User: The target is the MSMEG_0570 family nitrogen starvation response protein from Burkholderiales, possibly just one domain of it: MPVTHFRVRWPDGEEADCYSPSSVVTGFFTPGEAYALADFVARSREALGLASERVRAKYGYACSAAMDQLAQIEDRAGRFGDVPEAAVTVIGFR
The starting nanobody is: QVQLVESGGGLVQAGGSLRLSCAASGSTLSTRSVGWYRQAPGKQRELVAAIFSTGNTIYADSVKGRFTLSRDNAKNTVYLQMNSLKPEDTAVYYCNVDFNDDYWGQGTQVTVSS

Backbone model:
């Protein structure tokens, strides 16, 4: 299960690379698409949760890096809670 | 904190059916991923099926075509319909929210006799 990063642009224009321990994340986002903030967080939670589960199935324990990445996403998203129609663009995968 | 109660397990003959329920309190399941896992004696817990907030589902290859997830938002409950049961499906079944490895309930026992 190859490590995959998904590059995003936050509502303030800043870009970040988000880590995933598995390529399953590519099934949750379309490159170039903008997602409403709540939808982006929900998709990220599901994708990283599944990615962590694939690590657990192979190695016997959950991937803390995947859960740390999800926590970072949730924390960053909280900064835009009062921005109307805030959106996150998923630029692509590496 | 989400509290989950698994129910619906039992003893059934091979080829039979059971419906498991995962009922939640303390959080709304409609906005969360819900996974069903199983653990047979001497084996690791494995993901059997998951339903995502989008309504999308995934299934382990060993249960595809036999198991079906559904969600009833009015009852805040996720169901696992298990058809064409095999002895290999014998396990304790657990539900889990958002793949949270820190909380597991008692589960519900499913025993499939030949």
């Amino acid at each position: 299960m190859p490590v995959t990063h998904f590059r995003v642009r936050w509502p303030d224009g800043e870009e970040a690379d988000c880590y995933s321990p598995s390529s399953v994340v590519t099934g949750f986002f379309t490159p170039g698409e903008a997602y409403a903030l709540a939808d982006f967080v929900a998709r990220s939670r599901e994708a990283l949760g599944l990615a962590s589960e694939r690590v657990r199935a192979k190695y016997g324990y959950a991937c803390s890096a995947a859960m740390d990445q999800l926590a970072q996403i949730e924390d960053r998203a909280g900064r835009f809670g009062d921005v109307p129609e805030a959106a996150v663009t998923v630029i692509g995968f590496r | 904190q989400v509290q989950l109660v698994e129910s619906g397990g039992g003893l059934v003959q091979a080829g039979g059916s059971l419906r498991l329920s995962c009922a939640a309190s303390g959080s709304t399941l409609s906005t969360r991923s819900v996974g069903w896992y199983r653990q047979a004696p001497g084996k690791q817990r494995e993901l059997v099926a998951a339903i995502f907030s989008t309504g999308n589902t995934i299934y382990a290859d060993s249960v595809k075509g036999r198991f079906t997830l559904s969600r009833d938002n009015a009852k805040n409950t996720v169901y696992l319909q298990m058809n064409s049961l095999k002895p290999e499906d014998t396990a304790v079944y657990y539900c889990n929210v958002d793949f949270n490895d820190d909380y597991w309930g008692q589960g519900t026992q499913v025993t499939v006799s030949s």
Where do they meet?

Advisor: On a largely helical surface, with residues numbered sequentially along each chain. The binder's CDR1 and CDR2 loops gather around target Glu46, with CDR2 also covering target Phe28 and Leu50. CDR3 lies against target Gly49, Leu50 and Glu53, and the framework reaches target Glu53 and Arg56. All structures and outcomes here are model predictions, untested by experiment.

User: Does the Ser53Gly/Asp101Ser variant enhance binding to the target?

Advisor: No, it reduces predicted binding. Binder Ser53 hydrogen-bonds to target Glu46, while binder Asp101 only grazes target Arg56. Losing the Ser53 hydroxyl may matter, but the variant has no reliable placement, and the two effects can't be separated.

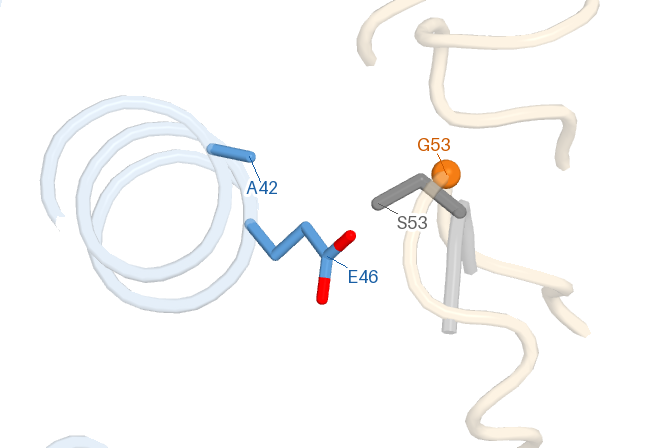
Ser53Gly near target Ala42 and Glu46, with the old side chain gray, the new one orange and target residues blue. Here and below, any dashes link polar atoms that lie close in one sampled model; the description keeps to bonds found in a majority of the models.

User: Does Ser33Arg/Asp101Thr do anything to binding at all?

Advisor: Yes, it weakens it in the model. Binder Ser33 in CDR1 hydrogen-bonds to target Glu46. Arginine offers a complementary charge but needs far more room. No dependable complex emerges, and either replacement could be responsible.

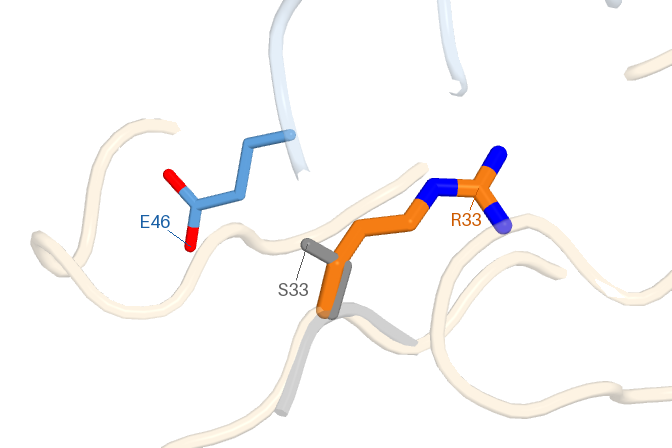
Ser33Arg, overlaid on the earlier pose, beside target Glu46.

User: Does Phe52Tyr/Phe99Leu undermine what the starting design already does well?

Advisor: Yes, it is predicted to. Binder Phe52 rests against target Phe28 and Glu46, and binder Phe99 against target Gly49, Leu50 and Glu53. With both rings altered, the binding position becomes uncertain.

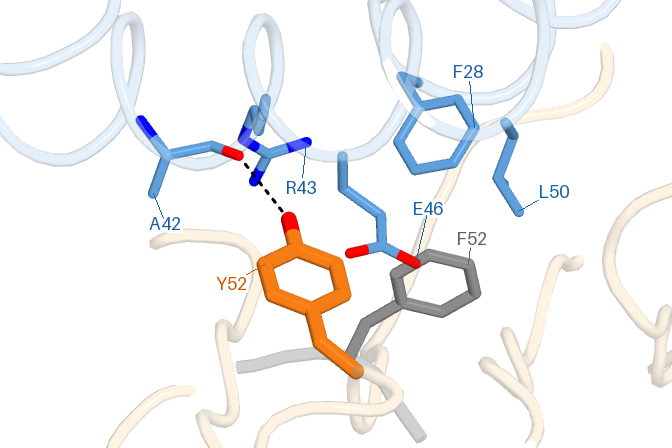
Phe52Tyr among target Phe28, Glu46 and Leu50.

User: Would Phe52Asn/Asp98Trp be a stronger or a weaker candidate?

Advisor: Weaker, by prediction. A small polar amide replaces the binder's ring against target Phe28, while a bulky indole replaces CDR3's Asp98, which just brushes target Arg45. Either could explain why no convincing fit appears.

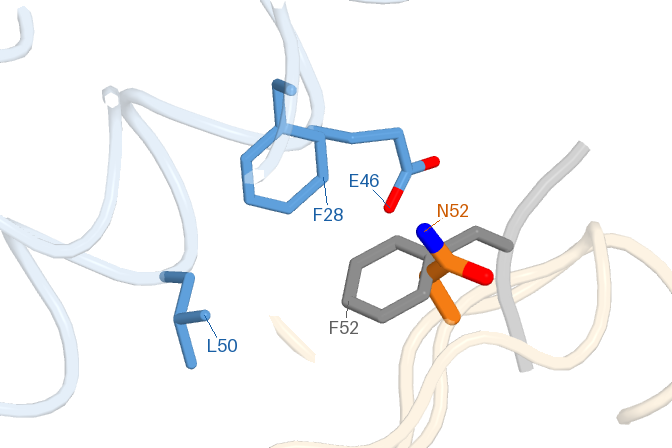
Phe52Asn near target Phe28, Glu46 and Leu50.

User: In which direction does Phe52Tyr alone push binding?

Advisor: Downward, the model says. One added hydroxyl is enough to leave the docking unresolved. I infer that the space beside target Phe28 and Glu46 suits a plain phenyl ring closely. The starting sequence remains the working design.

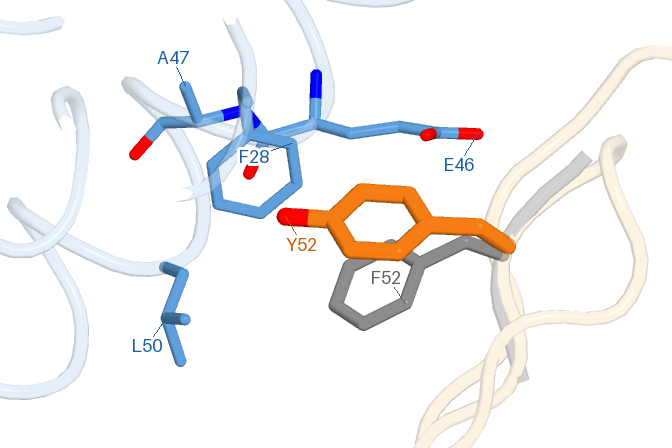
Phe52Tyr, overlaid on the earlier pose, near target Phe28, Glu46 and Leu50.

User: Does Thr54Ile confer improved recognition of the target?

Advisor: Yes, predicted recognition improves greatly. Binder Thr54 in CDR2 hardly reaches target Glu46, whereas isoleucine nestles against target Phe28 and Arg43. An aromatic ring and an arginine's hydrocarbon stem plausibly welcome a nonpolar neighbor. Binder Phe52 also gains contact with target Leu50, and binder Ser33 trades its hydrogen bond to target Glu46 for packing and a backbone-mediated bond. Ile54 enters the working design.

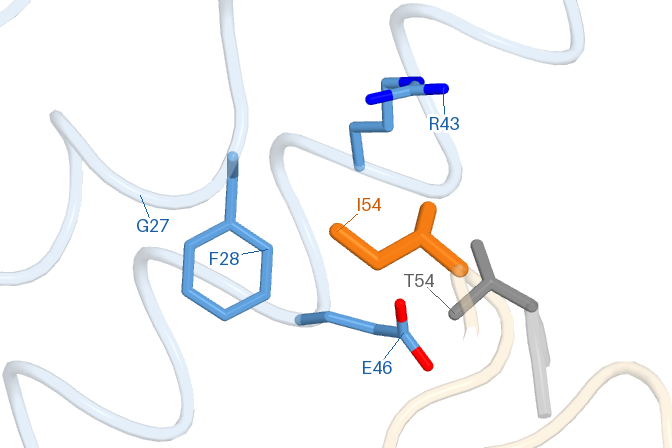
Thr54Ile near target Phe28, Arg43 and Glu46.

User: Does the Asp101Tyr variant enhance binding?

Advisor: Yes, it enhances predicted binding. Where the binder's aspartate only skims target Arg56, tyrosine lies against it and hydrogen-bonds to target Glu53. The longer side chain seems to serve both, offering a ring to the arginine and a donor to the carboxylate. Tyr101 is carried forward.

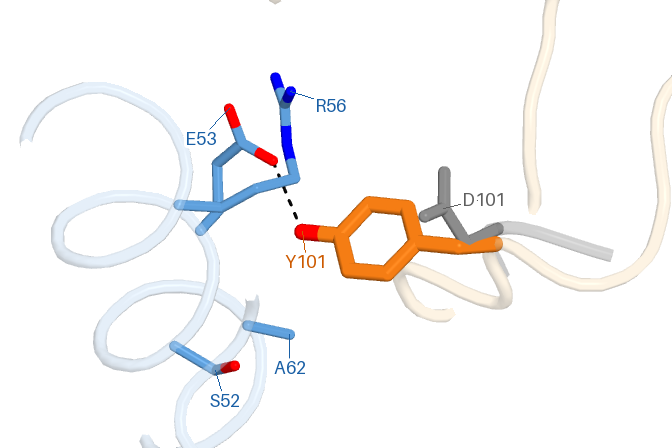
Asp101Tyr near target Glu53, Arg56 and Ala62.

User: Does Phe99His/Tyr101Glu do anything to binding?

Advisor: Yes, it sharply weakens it in the model, leaving no trustworthy arrangement. Both binder residues contact target Glu53 in the working design. Histidine makes position 99 more polar, and glutamate at 101 could repel that acid, but their shares of the loss are unknown.

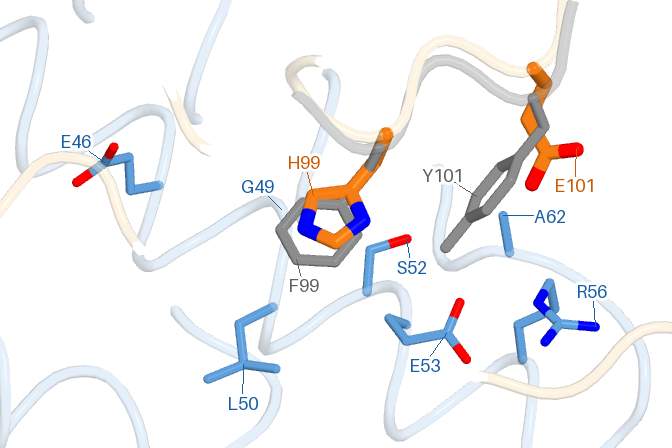
Phe99His/Tyr101Glu, overlaid on the earlier pose, near target Leu50, Glu53 and Arg56.

User: Does Ser53Arg/Tyr101Phe undermine what the working design does well?

Advisor: Yes, it is predicted to undermine it severely. The binder loses two hydroxyls, one bonding to target Glu46 and the other to target Glu53, and gains bulk at position 53. The complex is too uncertain to show which matters more.

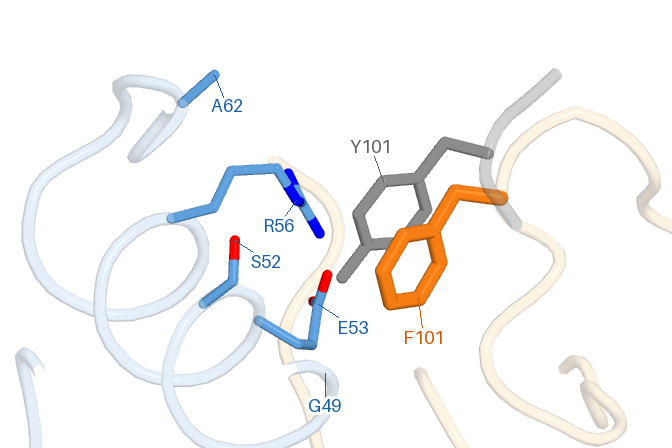
Tyr101Phe near target Glu53, Arg56 and Ala62.

User: Would Ser33Ala/Asn56Met be a stronger or a weaker candidate?

Advisor: Stronger, the predictions suggest. Binder Ala33 still sits against target Glu46, though the backbone hydrogen bond goes. In CDR2, Met56 settles onto target Phe28, which asparagine scarcely meets. That extra nonpolar cover may help, but neither replacement is tried alone. Both join the working design, even though binder Asp98 now lies near the like-charged target Glu46.

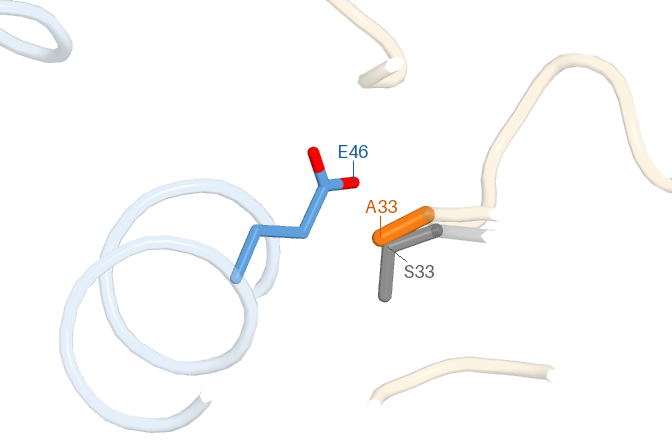
Ser33Ala beside target Glu46.

User: In which direction does Phe99His alone push binding?

Advisor: Downward, as modelled. Histidine keeps contact with target Gly49 but loses target Leu50 and Glu53. Binder Tyr37, in the framework, also loses its hydrogen bond and packing with target Glu53, and binder Tyr101 comes off target Arg56. The larger, nonpolar phenyl ring seems to support its neighbors' contacts too.

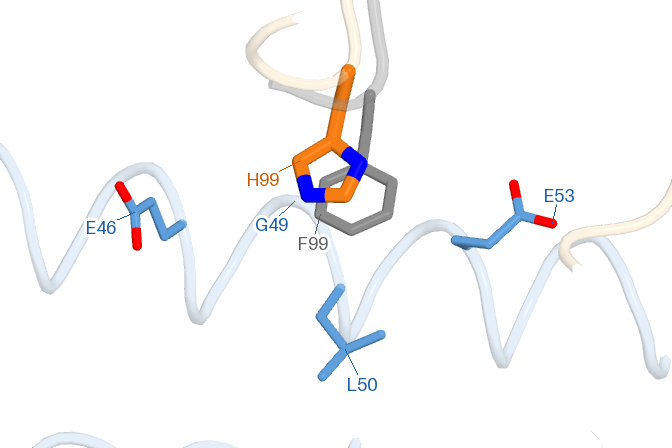
Phe99His near target Gly49, Leu50 and Glu53.

User: Does Ser53Met/Ile54Leu confer improved recognition?

Advisor: No, predicted recognition worsens. Binder Met53 spreads over target Ala42, Arg43 and Glu46, but keeps only the backbone hydrogen bond to Glu46. Binder Leu54 loses target Phe28 and only skirts Arg43. The new packing apparently cannot repay these combined losses.

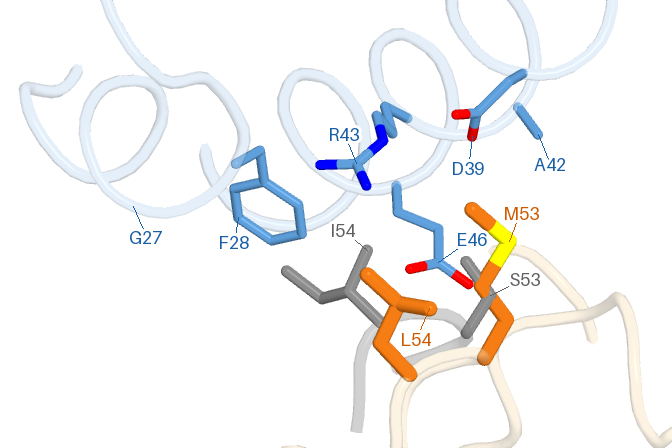
Ser53Met/Ile54Leu near target Phe28, Ala42, Arg43 and Glu46.

User: Does the Phe52Leu variant enhance binding?

Advisor: No, it greatly reduces predicted binding. Binder Phe52 spans target Phe28, Glu46 and Leu50, and with leucine the model finds no settled position. As tyrosine also fares worse here, the site seems to need both phenylalanine's flat shape and its nonpolar character.

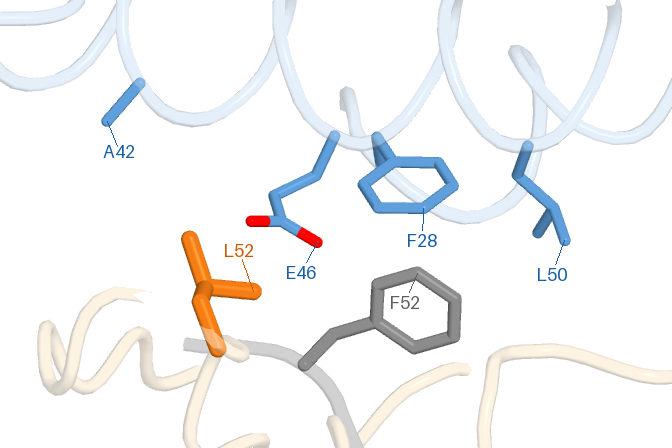
Phe52Leu near target Phe28, Glu46 and Leu50.

User: Does Ser53Asn/Ile54Val do anything to binding at all?

Advisor: Yes, it weakens computed binding. Binder Asn53 retains only the backbone hydrogen bond to target Glu46. The shorter Val54 keeps target Phe28 and adds a backbone bond to Glu46, but no longer reaches target Arg43. Either loss might outweigh that bond and the easing of binder Asp98's close approach to Glu46.

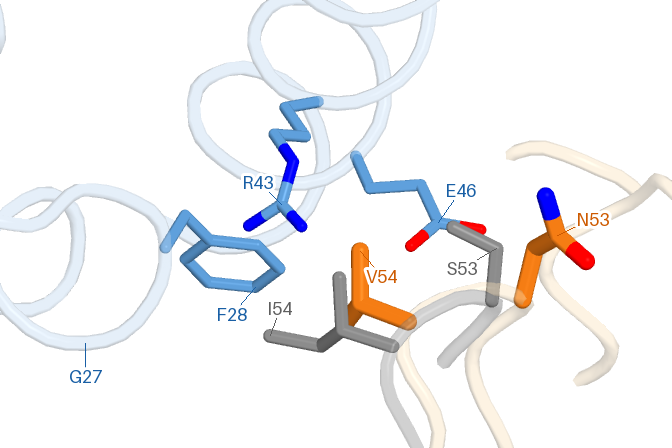
Ser53Asn/Ile54Val near target Phe28, Arg43 and Glu46.

User: Does Ile54Glu undermine what the working design does well?

Advisor: Yes, in the prediction it does. Packing against target Phe28 and Arg43 disappears, and the new carboxylate ends up close to target Glu46. Lost nonpolar contact and charge repulsion probably both contribute, despite a new backbone hydrogen bond between binder Ala33 and target Glu46.

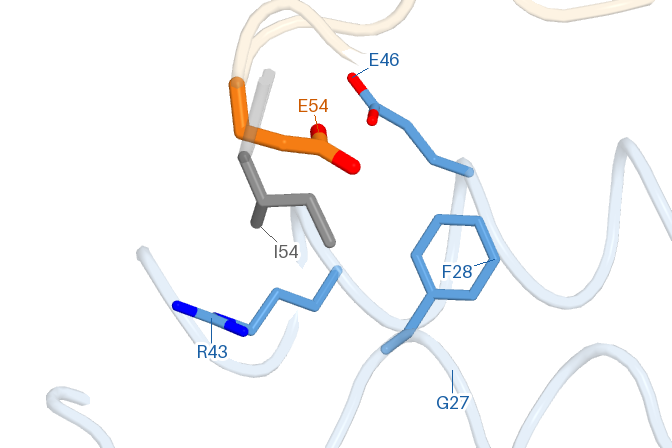
Ile54Glu near target Phe28, Arg43 and Glu46.

User: Would Ile58Tyr be a stronger or a weaker candidate?

Advisor: Neither; predicted binding is about equivalent. This CDR2 position keeps target Leu50, and tyrosine adds packing and a hydrogen bond with target Arg54. Binder Met56 and Tyr101 gain contacts too. However, binder Arg45 loses its backbone bond to target Arg56, and binder Asp98 leaves target Arg45 and Glu46. The changes seem to cancel, and Ile58 stays.

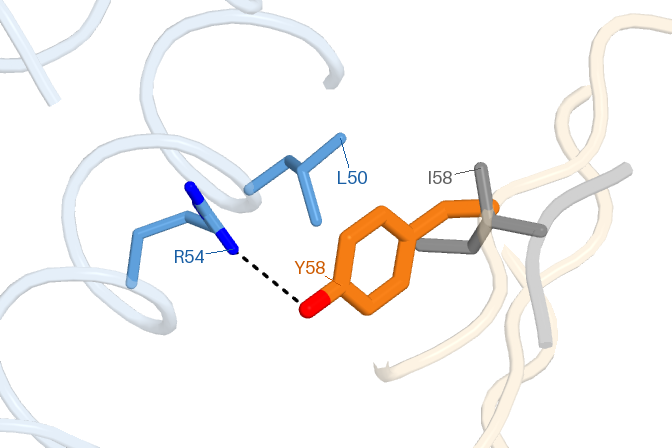
Ile58Tyr beside target Leu50 and Arg54.

User: In which direction does Asp98Tyr push binding?

Advisor: Steeply downward, in the model. Binder Asp98 rests against target Arg45, near target Glu46. Tyrosine removes that like-charge pairing but lands on target Gly49 and Leu50. Binder Phe99 gives up Leu50 and picks up target Arg45 and Met67, while binder Tyr37 loses its hold on target Glu53. The new ring appears to displace a better-placed one.

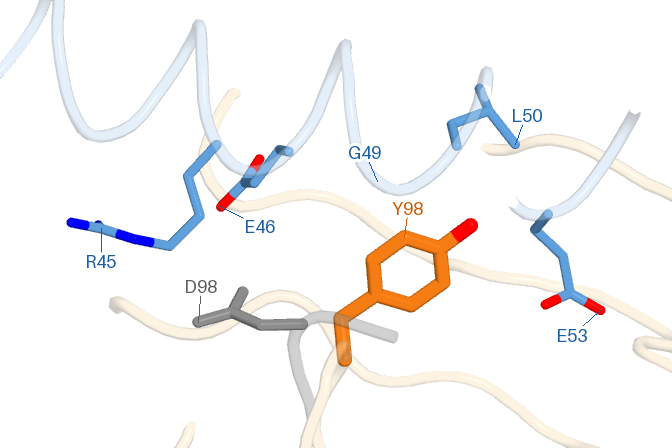
Asp98Tyr near target Arg45, Glu46, Gly49 and Leu50.

User: Which design comes out best overall?

Advisor: The working design carrying Ser33Ala/Thr54Ile/Asn56Met/Asp101Tyr, which has a confidently modelled interface and is predicted to bind far better than the start: QVQLVESGGGLVQAGGSLRLSCAASGSTLSTRAVGWYRQAPGKQRELVAAIFSIGMTIYADSVKGRFTLSRDNAKNTVYLQMNSLKPEDTAVYYCNVDFNYDYWGQGTQVTVSS

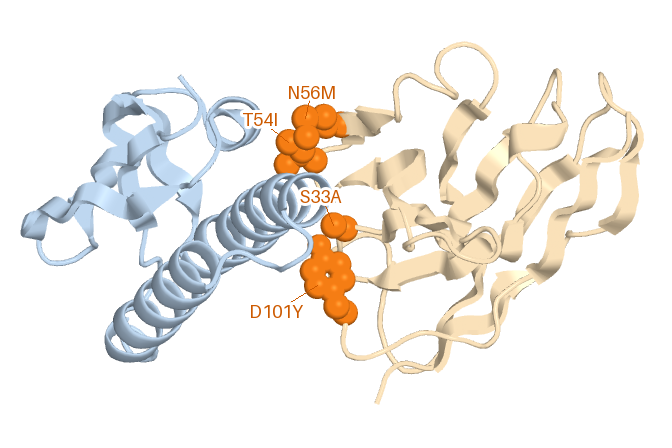
The final complex, target pale blue and binder pale orange, with side chains that differ from the start as orange spheres.

User: What does this target want from a binder?

Advisor: The predictions favor nonpolar cover over target Phe28 and Leu50, anchored by phenylalanines at binder positions 52 and 99. Isoleucine at 54 extends that cover to target Arg43, and methionine at 56 with alanine at 33 helps as a pair. Position 58 accepts isoleucine or tyrosine.

The target's acids appear to prefer hydroxyl partners: binder Ser53 for Glu46, and binder Tyr37 and Tyr101 for Glu53, with Tyr101 also lying against target Arg56. Ser53 is only ever replaced alongside another residue, so its case is less certain.

On the binder, the predictions argue against tyrosine or leucine at 52, histidine at 99, an acid at 54, and a bulky ring in place of Asp98. They favor new contacts that leave the two anchoring phenylalanines in place.